# A minibinder at the helical surface of an OsmC family peroxiredoxin

A tyrosine, able both to lie against nonpolar groups and to form hydrogen bonds, was the most distinctive residue of the site examined here. It sat on a helix of the target, an OsmC family peroxiredoxin from a Candidatus Bathyarchaeota archaeon, and faced a 65-residue minibinder with three helices. All structures and binding effects were computed rather than measured, and may be mistaken.

Target sequence: MDGGNQFLAEKIFVYRSKVNWKKEKIGILVFEEKPEIVFTIPKEFGGEENFLTPEDLFLASINACVLTSFLYFSKIFQLKILSYTSTAEGTIKKVGEPYVFTEVNIKPIIEVETKEEKEKAVKVMETAKKHCVVSKSVEGKVNVIIQPTIRIRGE

Starting binder sequence: NNYEEEVEREVEEMLGMGFLENELEYAIEVLEELVEEAEDAGDEEDTKMYRMRLEVVEKVYERIQ

This is the structural model for those sequences.
């Protein structure tokens, strides 16, 4: 099969971030034309409480990616949802020398109007799981588990 | 028929959503993969759904050219 396997164009997307040391253990992430993020090292390693950490950002990036992938495919499948909320938990264990993430559990709760929309949302979530860039980027290293609950309003 | 009417209705709605060319190109690639996977699995219901979605997206892509 020759003609079905040719891709004539490869698209490459580049993302950039900058970090500036602020003081002590506090850094600032800077992105062009975007809000800054203040962060520190994790408290279990001597960081200050009440700041985000690299671990929080890693977990949040996966949790957010599931949402954005779901929204993208929702538009493609013309799925209408009433709400989307997701909590995420990340587990860090010592594997060999360093502590690493071993598991990320994402629990979306999605509300839809009808049974038809619920059935569509199941398929949209399955598609989103397969094509979530951030989640796929860590596949094979971190066990990313996505456990959606899809509810029909009033049930 | 109802199928053709539904496809055209969804094309009109999607045209109003402001999709970018690259968004539609990526969606076509994903939908083609989903159709093939569903066909290989013998899943007639999913094959029908993904093919209809693919047709809608392809028509939108053509109309914004």
């Amino acid at each position: 099969m020759d003609g079905g396997n040719q891709f004539l164009a490869e698209k490459i997307f580049v993302y950039r971030s900058k970090v500036n040391w602020k003081k002590e253990k506090i850094g600032i992430l800077v992105f062009e034309e975007k809000p800054e993020i203040v962060f520190t090292i994790p408290k279990e390693f001597g960081g200050e409480e009440n700041f985000l950490t690299p671990e929080d950002l890693f977990l949040a990036s996966i949790n957010a990616c599931v949402l954005t992938s779901f929204l993208y495919f929702s538009k493609i499948f013309q799925l209408k949802i009433l709400s989307y909320t997701s909590t995420a938990e990340g587990t860090i264990k010592k594997v060999g020398e360093p502590y690493v993430f071993t598991e990320v559990n994402i629990k979306p709760i999605i509300e839809v109007e009808t049974k038809e929309e619920k059935e569509k949302a199941v398929k949209v979530m399955e598609t989103a799981k397969k094509h979530c860039v951030v989640s796929k980027s860590v596949e094979g290293k971190v066990n990313v588990i996505i456990q959606p609950t899809i509810r029909i309003r009033g049930e | 028929n109802n199928y053709e009417e539904e496809v055209e209705r969804e094309v009109e709605e999607m045209l109003g959503m402001g999709f970018l060319e690259n968004e539609l190109e990526y969606a076509i690639e994903v939908l083609e993969e989903l159709v093939e996977e569903a066909e290989d699995a013998g899943d007639e219901e999913d094959t029908k759904m993904y093919r209809m979605r693919l047709e809608v997206v392809e028509k939108v892509y053509e109309r914004i050219q």

The tyrosine, Tyr72, shared its helix with Phe73, Lys75, Ile76 and Phe77, and Gln78 followed in a loop. The target also offered Lys11 in another loop, and Lys123, Lys130 and His131 on a helical stretch. The binder's second helix crossed Tyr72, while its first and third approached Ile76 and Gln78. Each trial mutated the baseline, meaning the best design up to that point, and was compared with it.

## Tyr72 and the Gln78 loop

The first trial, E23L in the binder's second helix, caused a large fall in predicted affinity. Glu23 had rested against the target's Tyr72 and hydrogen-bonded to it through the main chain. With leucine, no reliable binding arrangement emerged. Since leucine retains that main chain, the missing carboxylate may have mattered on this lysine-rich surface.

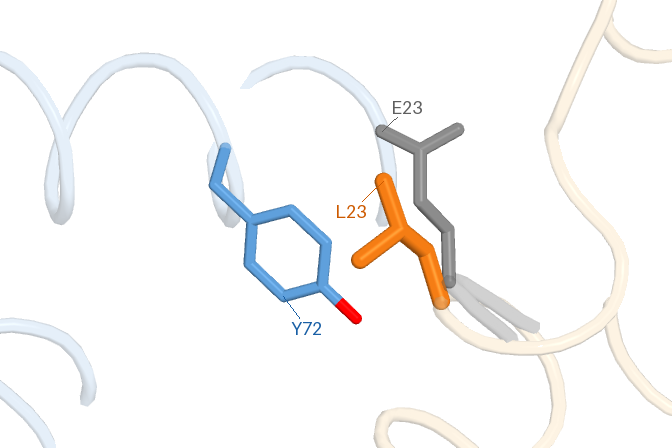
E23L beside target Tyr72, with the variant laid onto the earlier design's pose, the old side chain in gray, the new in orange and target residues in blue. In every panel, a dashed line is a polar contact in that particular model; the text goes by what most predictions agree on, which may be fewer bonds.

M14W in the first helix, combined with V56N in the third, was also expected to hurt severely. The binder's Met14 had lain against target Ile76 and Gln78, whereas Val56 had no lasting contact, and the variant could not be placed with confidence. Tryptophan may have crowded the interface, or asparagine, a poor helix former, may have unsettled the binder.

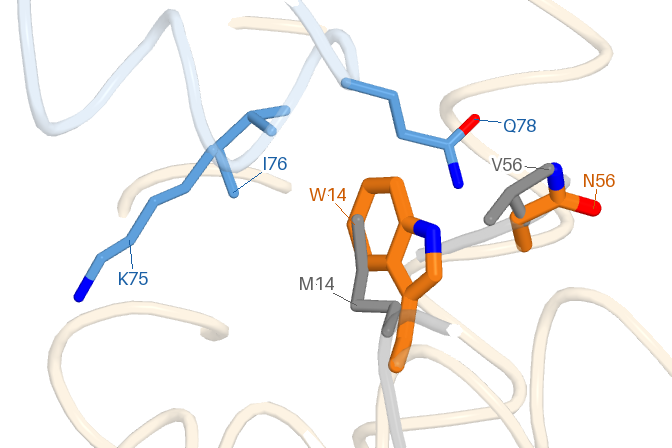
M14W and V56N, shown with target Lys75, Ile76 and Gln78.

With E10R in the first helix, predicted affinity rose. Glu10 had only grazed the target's Gln78, but arginine lay along it and formed a main-chain hydrogen bond to it. The binder's Met17 and Arg53 also gained hydrogen bonds, to target Lys75 and Phe77 respectively, and Arg53 traded packing on Ile76 for Gln78. This closer fit apparently outweighed the nearby positive charge of target Lys120, and E10R entered the baseline.

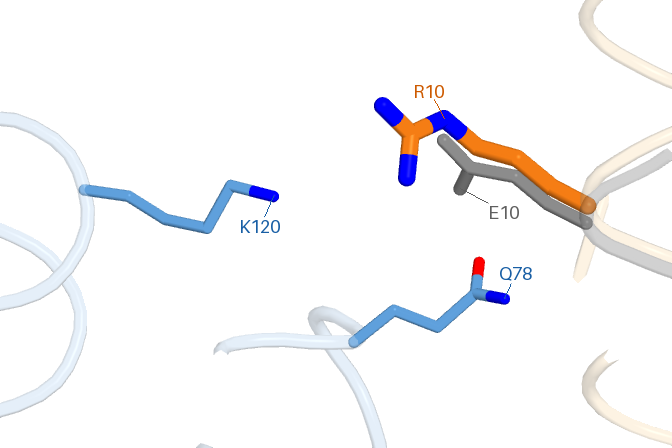
E10R near target Gln78 and Lys120.

## The flanks of the central helix

Pairing F19Y in the binder's first loop with V57L in its third helix lowered predicted affinity. Tyr19 kept the phenylalanine's contacts with target Lys75 and Ile76 and added a hydrogen bond to the Lys75 backbone. Leu57 pressed on Ile76, which valine had scarcely reached. However, the binder's Arg10 and Met17 lost their main-chain hydrogen bonds to the target, and Met14 left Ile76. One or both larger side chains may have displaced the first helix, and the pair was dropped.

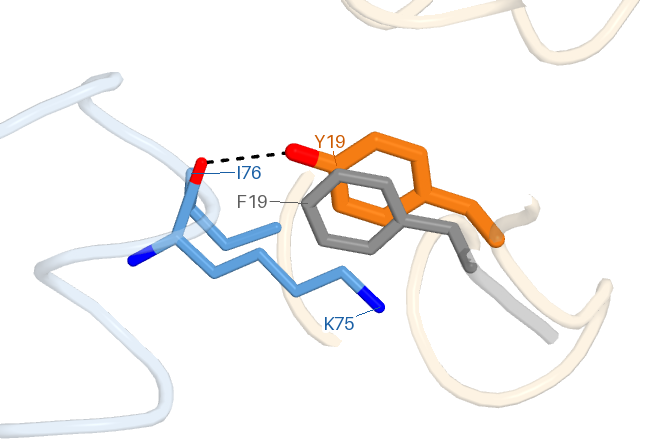
F19Y beside target Lys75 and Ile76.

E25I, in the second helix, left predicted affinity about the same. Glu25 had formed a salt bridge with the target's Lys11, while isoleucine found no steady partner. The bridge therefore seemed to contribute little, as is common for ion pairs exposed to water. The baseline kept its glutamate.

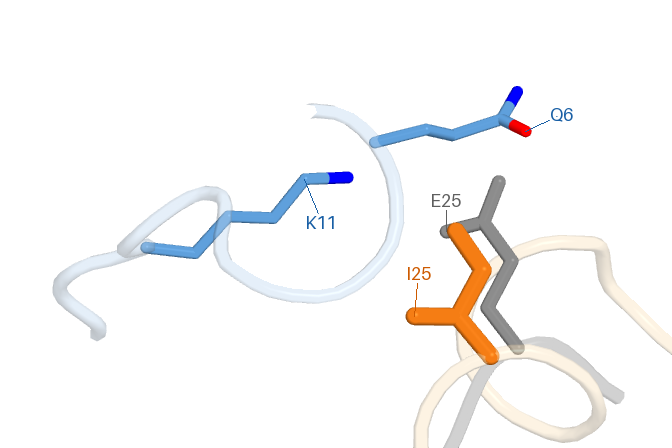
E25I near target Gln6 and Lys11.

F19L was likewise expected to make little difference and was not adopted. Leucine covered target Lys75 and Ile76 as phenylalanine had, although hydrogen bonds from the binder's Met17 to Lys75 and Asn22 to Lys11 disappeared. Nonpolar contact here evidently did not require an aromatic ring.

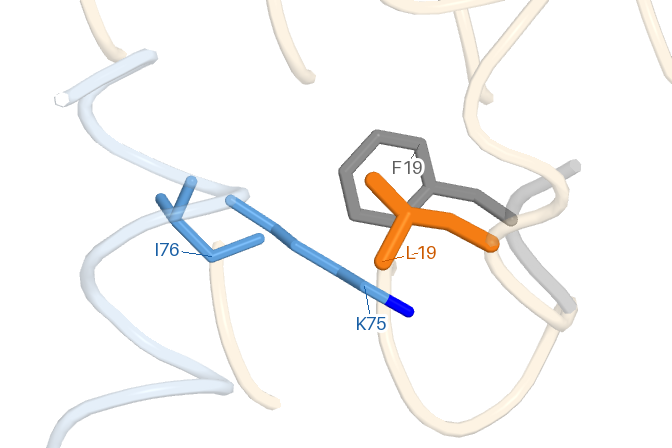
F19L against target Lys75 and Ile76.

L31T and E33K, made together in the second helix, were expected to hurt. Leu31 had packed against the target's Phe77, which the shorter, more polar threonine hardly reached. Lys33 lost the glutamate's faint contact with target His131, and the binder's Arg53 no longer rested on Gln78. Poorer coverage of Phe77 was a plausible cause, although the charge reversal could also have contributed.

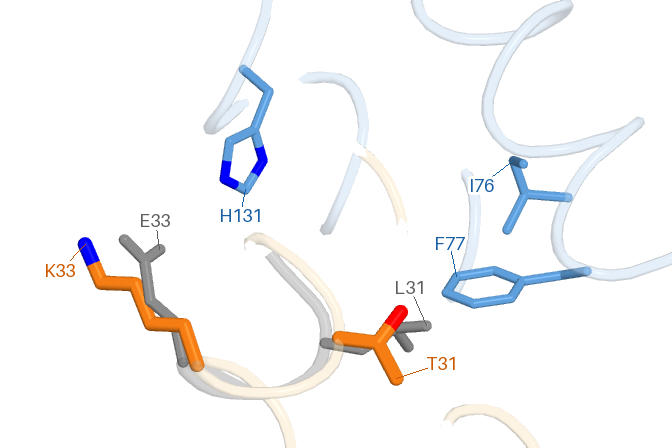
L31T and E33K, shown with target Ile76, Phe77 and His131.

## From Gln78 to the Lys11 loop

Predicted affinity fell sharply with M14Y. Tyrosine kept the methionine's contact with target Gln78 and replaced its packing against Ile76 with a hydrogen bond to that residue's backbone. The binder shifted, however, and its Arg10 lost hold of Gln78. Alongside the earlier tryptophan variant, this suggested that a large, rigid ring did not fit at position 14.

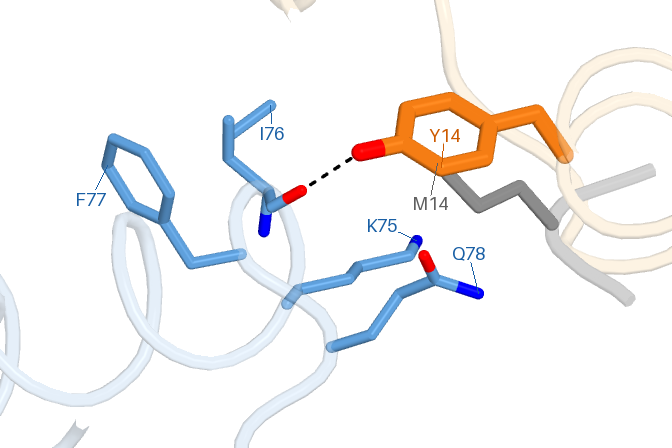
M14Y among target Lys75, Ile76, Phe77 and Gln78.

The combination of M14G with N22F, in the second helix, raised predicted affinity. Glycine gave up the methionine's packing and only brushed target Gln78, against which the binder's Glu13 and Met17 now settled, though each lost a hydrogen bond. Phe22 exchanged the asparagine's hydrogen bond to target Lys11 for packing against Lys11 and Phe13. The binder's Glu23 also gained a salt bridge with Lys75. Either relief of crowding or the new aromatic contact could explain the gain, and both mutations were carried forward.

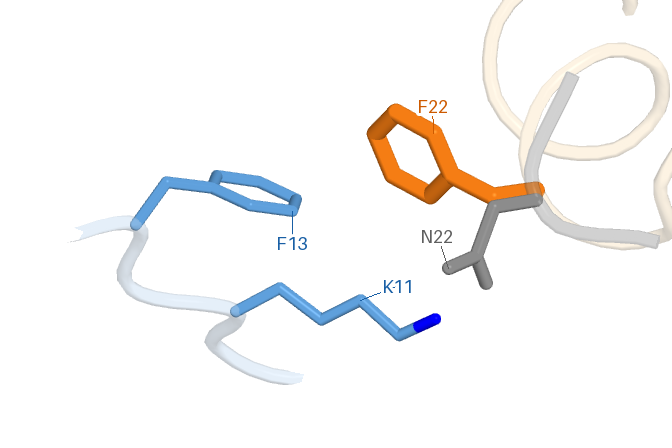
N22F beside target Lys11 and Phe13.

## Across Tyr72, Phe77 and His131

E23R produced a steep drop in predicted affinity. The binder's Glu23 now engaged both Tyr72 and Lys75 of the target, and the arginine variant had no dependable pose. Arginine would have put a positive charge beside Lys75, but neutral leucine had fared badly too, so the likelier common cause was loss of the acidic side chain.

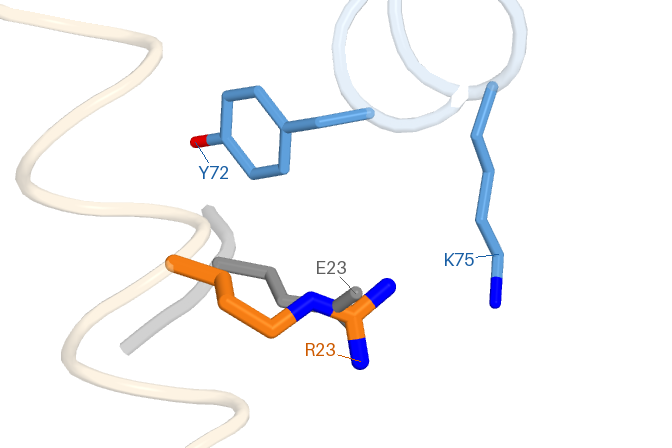
E23R near target Tyr72 and Lys75.

L31H, too, was expected to hurt greatly. Replacing the leucine that met target Phe77 left the model unable to place the binder reliably. Histidine's polar ring is costly to bury without hydrogen-bond partners, and, like threonine, it probably made a poor neighbour for a phenyl ring.

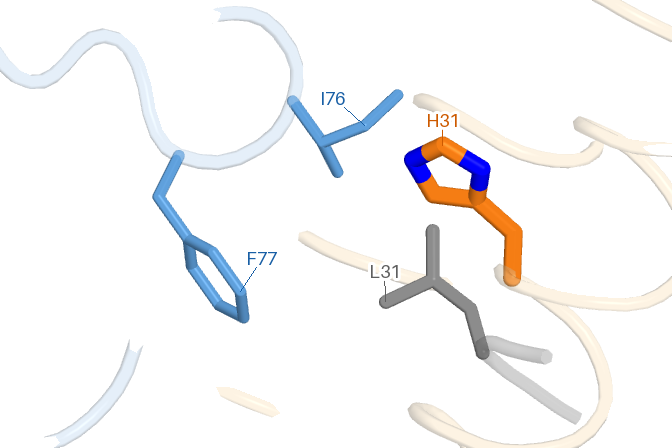
L31H beside target Ile76 and Phe77.

Predicted affinity hardly moved with E33D. In this baseline Glu33 formed a hydrogen bond with the target's His131, and the shorter aspartate made no persistent contact. That bond appeared dispensable, but the mutation offered no advantage and was left out.

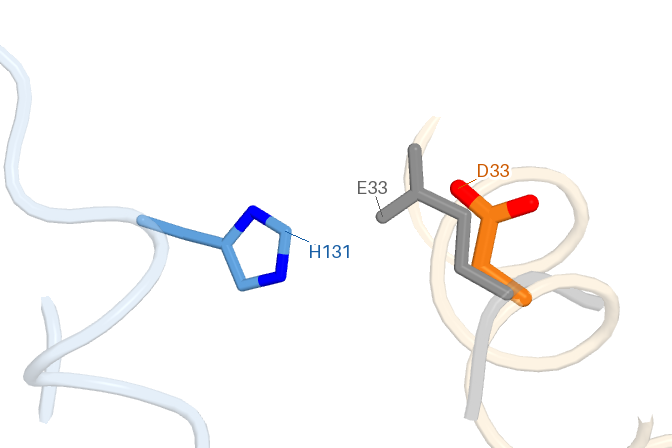
E33D near target His131.

## Around Ile76 and its neighbours

M17F in the first helix, together with V57Y, brought a large fall in predicted affinity. Phe17 retained the methionine's contact with target Lys75 but not with Gln78. Tyr57 reached much further than valine, lying against Ile76 and hydrogen-bonding to its backbone, while the binder's Arg53 lost its own bond there. Arg10 gained a side-chain hydrogen bond to Gln78 but lost its packing and main-chain bond. The added bulk may have disrupted the fit, though neither ring could be blamed individually.

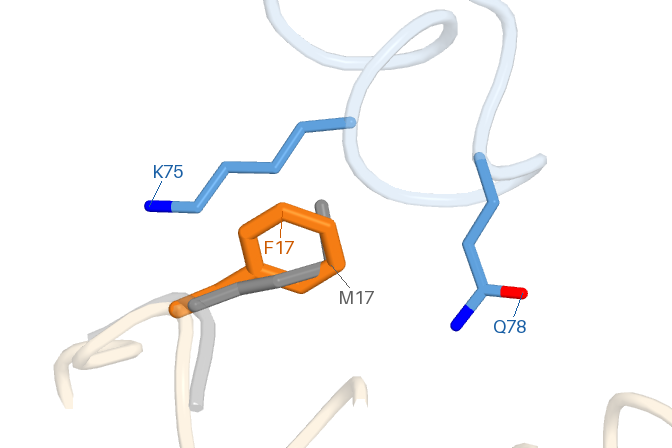
M17F near target Lys75 and Gln78.

The pairing of L31M with R53D, in the third helix, was expected to hurt badly. Both original residues had packed against target Phe77, and Arg53 had also hydrogen-bonded to Gln78 and the backbone of Ile76 and Phe77. No credible complex was obtained. Aspartate would have set a negative charge near backbone carbonyls, and methionine may have fitted less snugly than leucine, but their effects could not be separated.

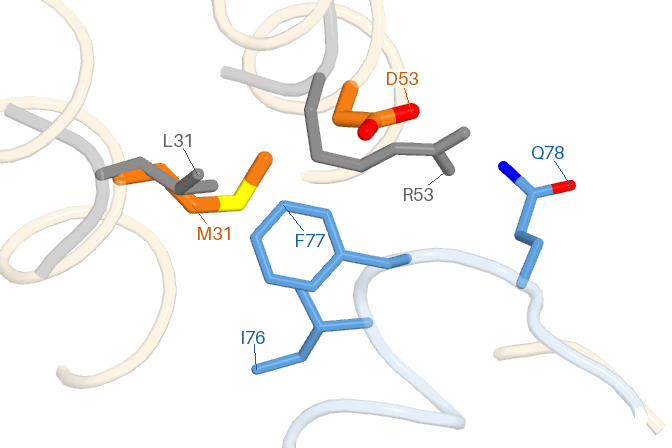
R53D and L31M, shown with target Ile76, Phe77 and Gln78.

V57A reduced predicted affinity. The valine's light touch on target Ile76 vanished, the binder's Arg10 and Arg53 stopped packing against Gln78, and Arg53 lost its bond to the Ile76 backbone. Valine may thus have supported its neighbours. Since variants carrying leucine or tyrosine had also ranked lower, albeit with other mutations, an intermediate size seemed to suit position 57.

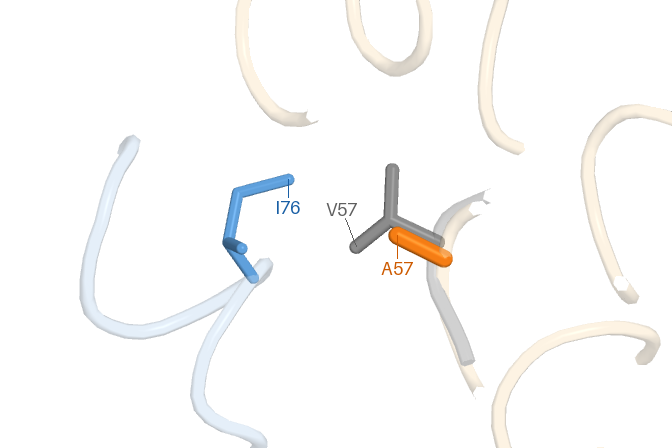
V57A beside target Ile76.

V30P, in the second helix, was expected to hurt as well. Proline kept the valine's contacts with target Phe73 and His131, and the binder's Glu25 gained one with Leu8, so the contacts did not explain the decline. Proline lacks a backbone amide hydrogen and may have strained the helix.

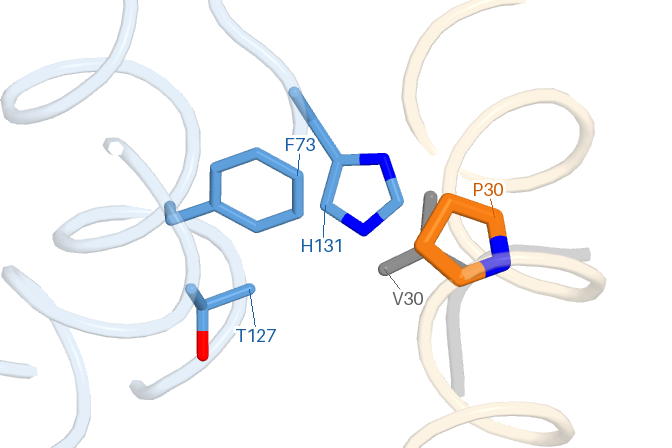
V30P among target Phe73, Thr127 and His131.

When E13Y in the first helix was combined with F19P, predicted affinity fell heavily. The binder's Glu13 had rested on target Gln78, and Phe19 on Lys75 and Ile76, but the variant's position was uncertain. Proline may have distorted the loop and removed nonpolar cover that leucine had preserved, or tyrosine may have crowded Gln78.

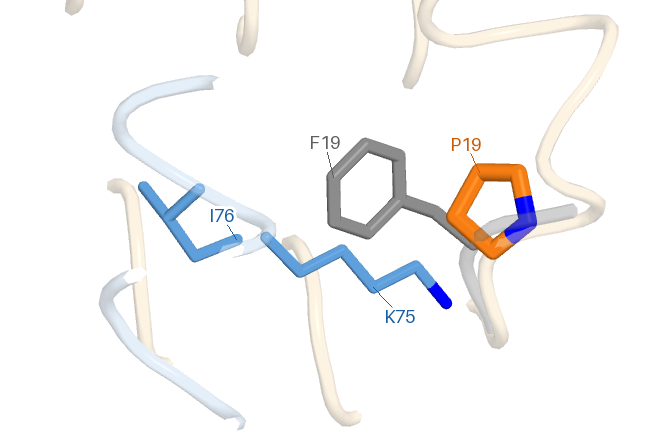
F19P beside target Lys75 and Ile76.

M49F with R53N, both in the third helix, increased predicted affinity. Met49 had contacted only the target's Lys123, whereas phenylalanine also reached Phe77 and Lys120. Asn53 stayed against Phe77, giving up the arginine's hydrogen bonds and Gln78 contact but removing a positive charge near Lys120. The binder's Arg10 took up hydrogen bonds to Gln78 and the Phe77 backbone, and Glu25 gained contact with Phe7. Broader packing and reduced repulsion may both have contributed, and the pair was retained.

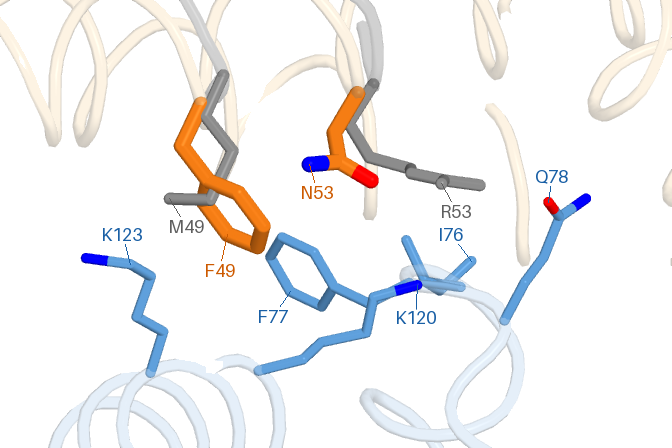
R53N and M49F, shown with target Ile76, Phe77, Gln78, Lys120 and Lys123.

## The resulting interface

The best design overall carried E10R, M14G, N22F, M49F and R53N. Its predicted affinity was far above that of the starting binder, and its interface was modelled with confidence.

Final binder sequence: NNYEEEVERRVEEGLGMGFLEFELEYAIEVLEELVEEAEDAGDEEDTKFYRMNLEVVEKVYERIQ

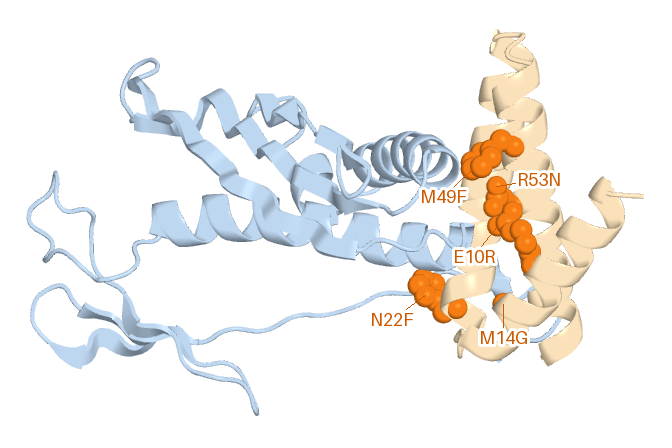
The whole final complex, with the target in pale blue, the binder in pale orange and side chains that differ from the start as orange spheres.

The predictions favored a binder that covered the target's helix from Tyr72 to Phe77 with nonpolar side chains while pairing an acid with Lys75. The clearest preferences were for glutamate at binder position 23, leucine at 31 against Phe77, and arginine at 10 along Gln78. Position 19 accepted phenylalanine or leucine over Lys75 and Ile76, and valine suited positions 30 and 57. Glycine at 14 with phenylalanine at 22, and phenylalanine at 49 with asparagine at 53, were favored as pairs, their rings meeting a target phenylalanine and the hydrocarbon stems of lysines. The binder's Tyr26, Ala27 and Tyr50 and the salt bridges of Glu37 and Asp46 also belonged to the interface, but went untested.

The predictions argued against removing the acid at binder position 23, placing a polar residue at 31, a large ring at 14 or proline at 30, and, less directly, adding bulk at 57. The polar contacts at 25 and 33 appeared expendable, and new hydrogen bonds to the target's backbone were not expected to help when they came at the cost of the fit around Ile76 and Gln78.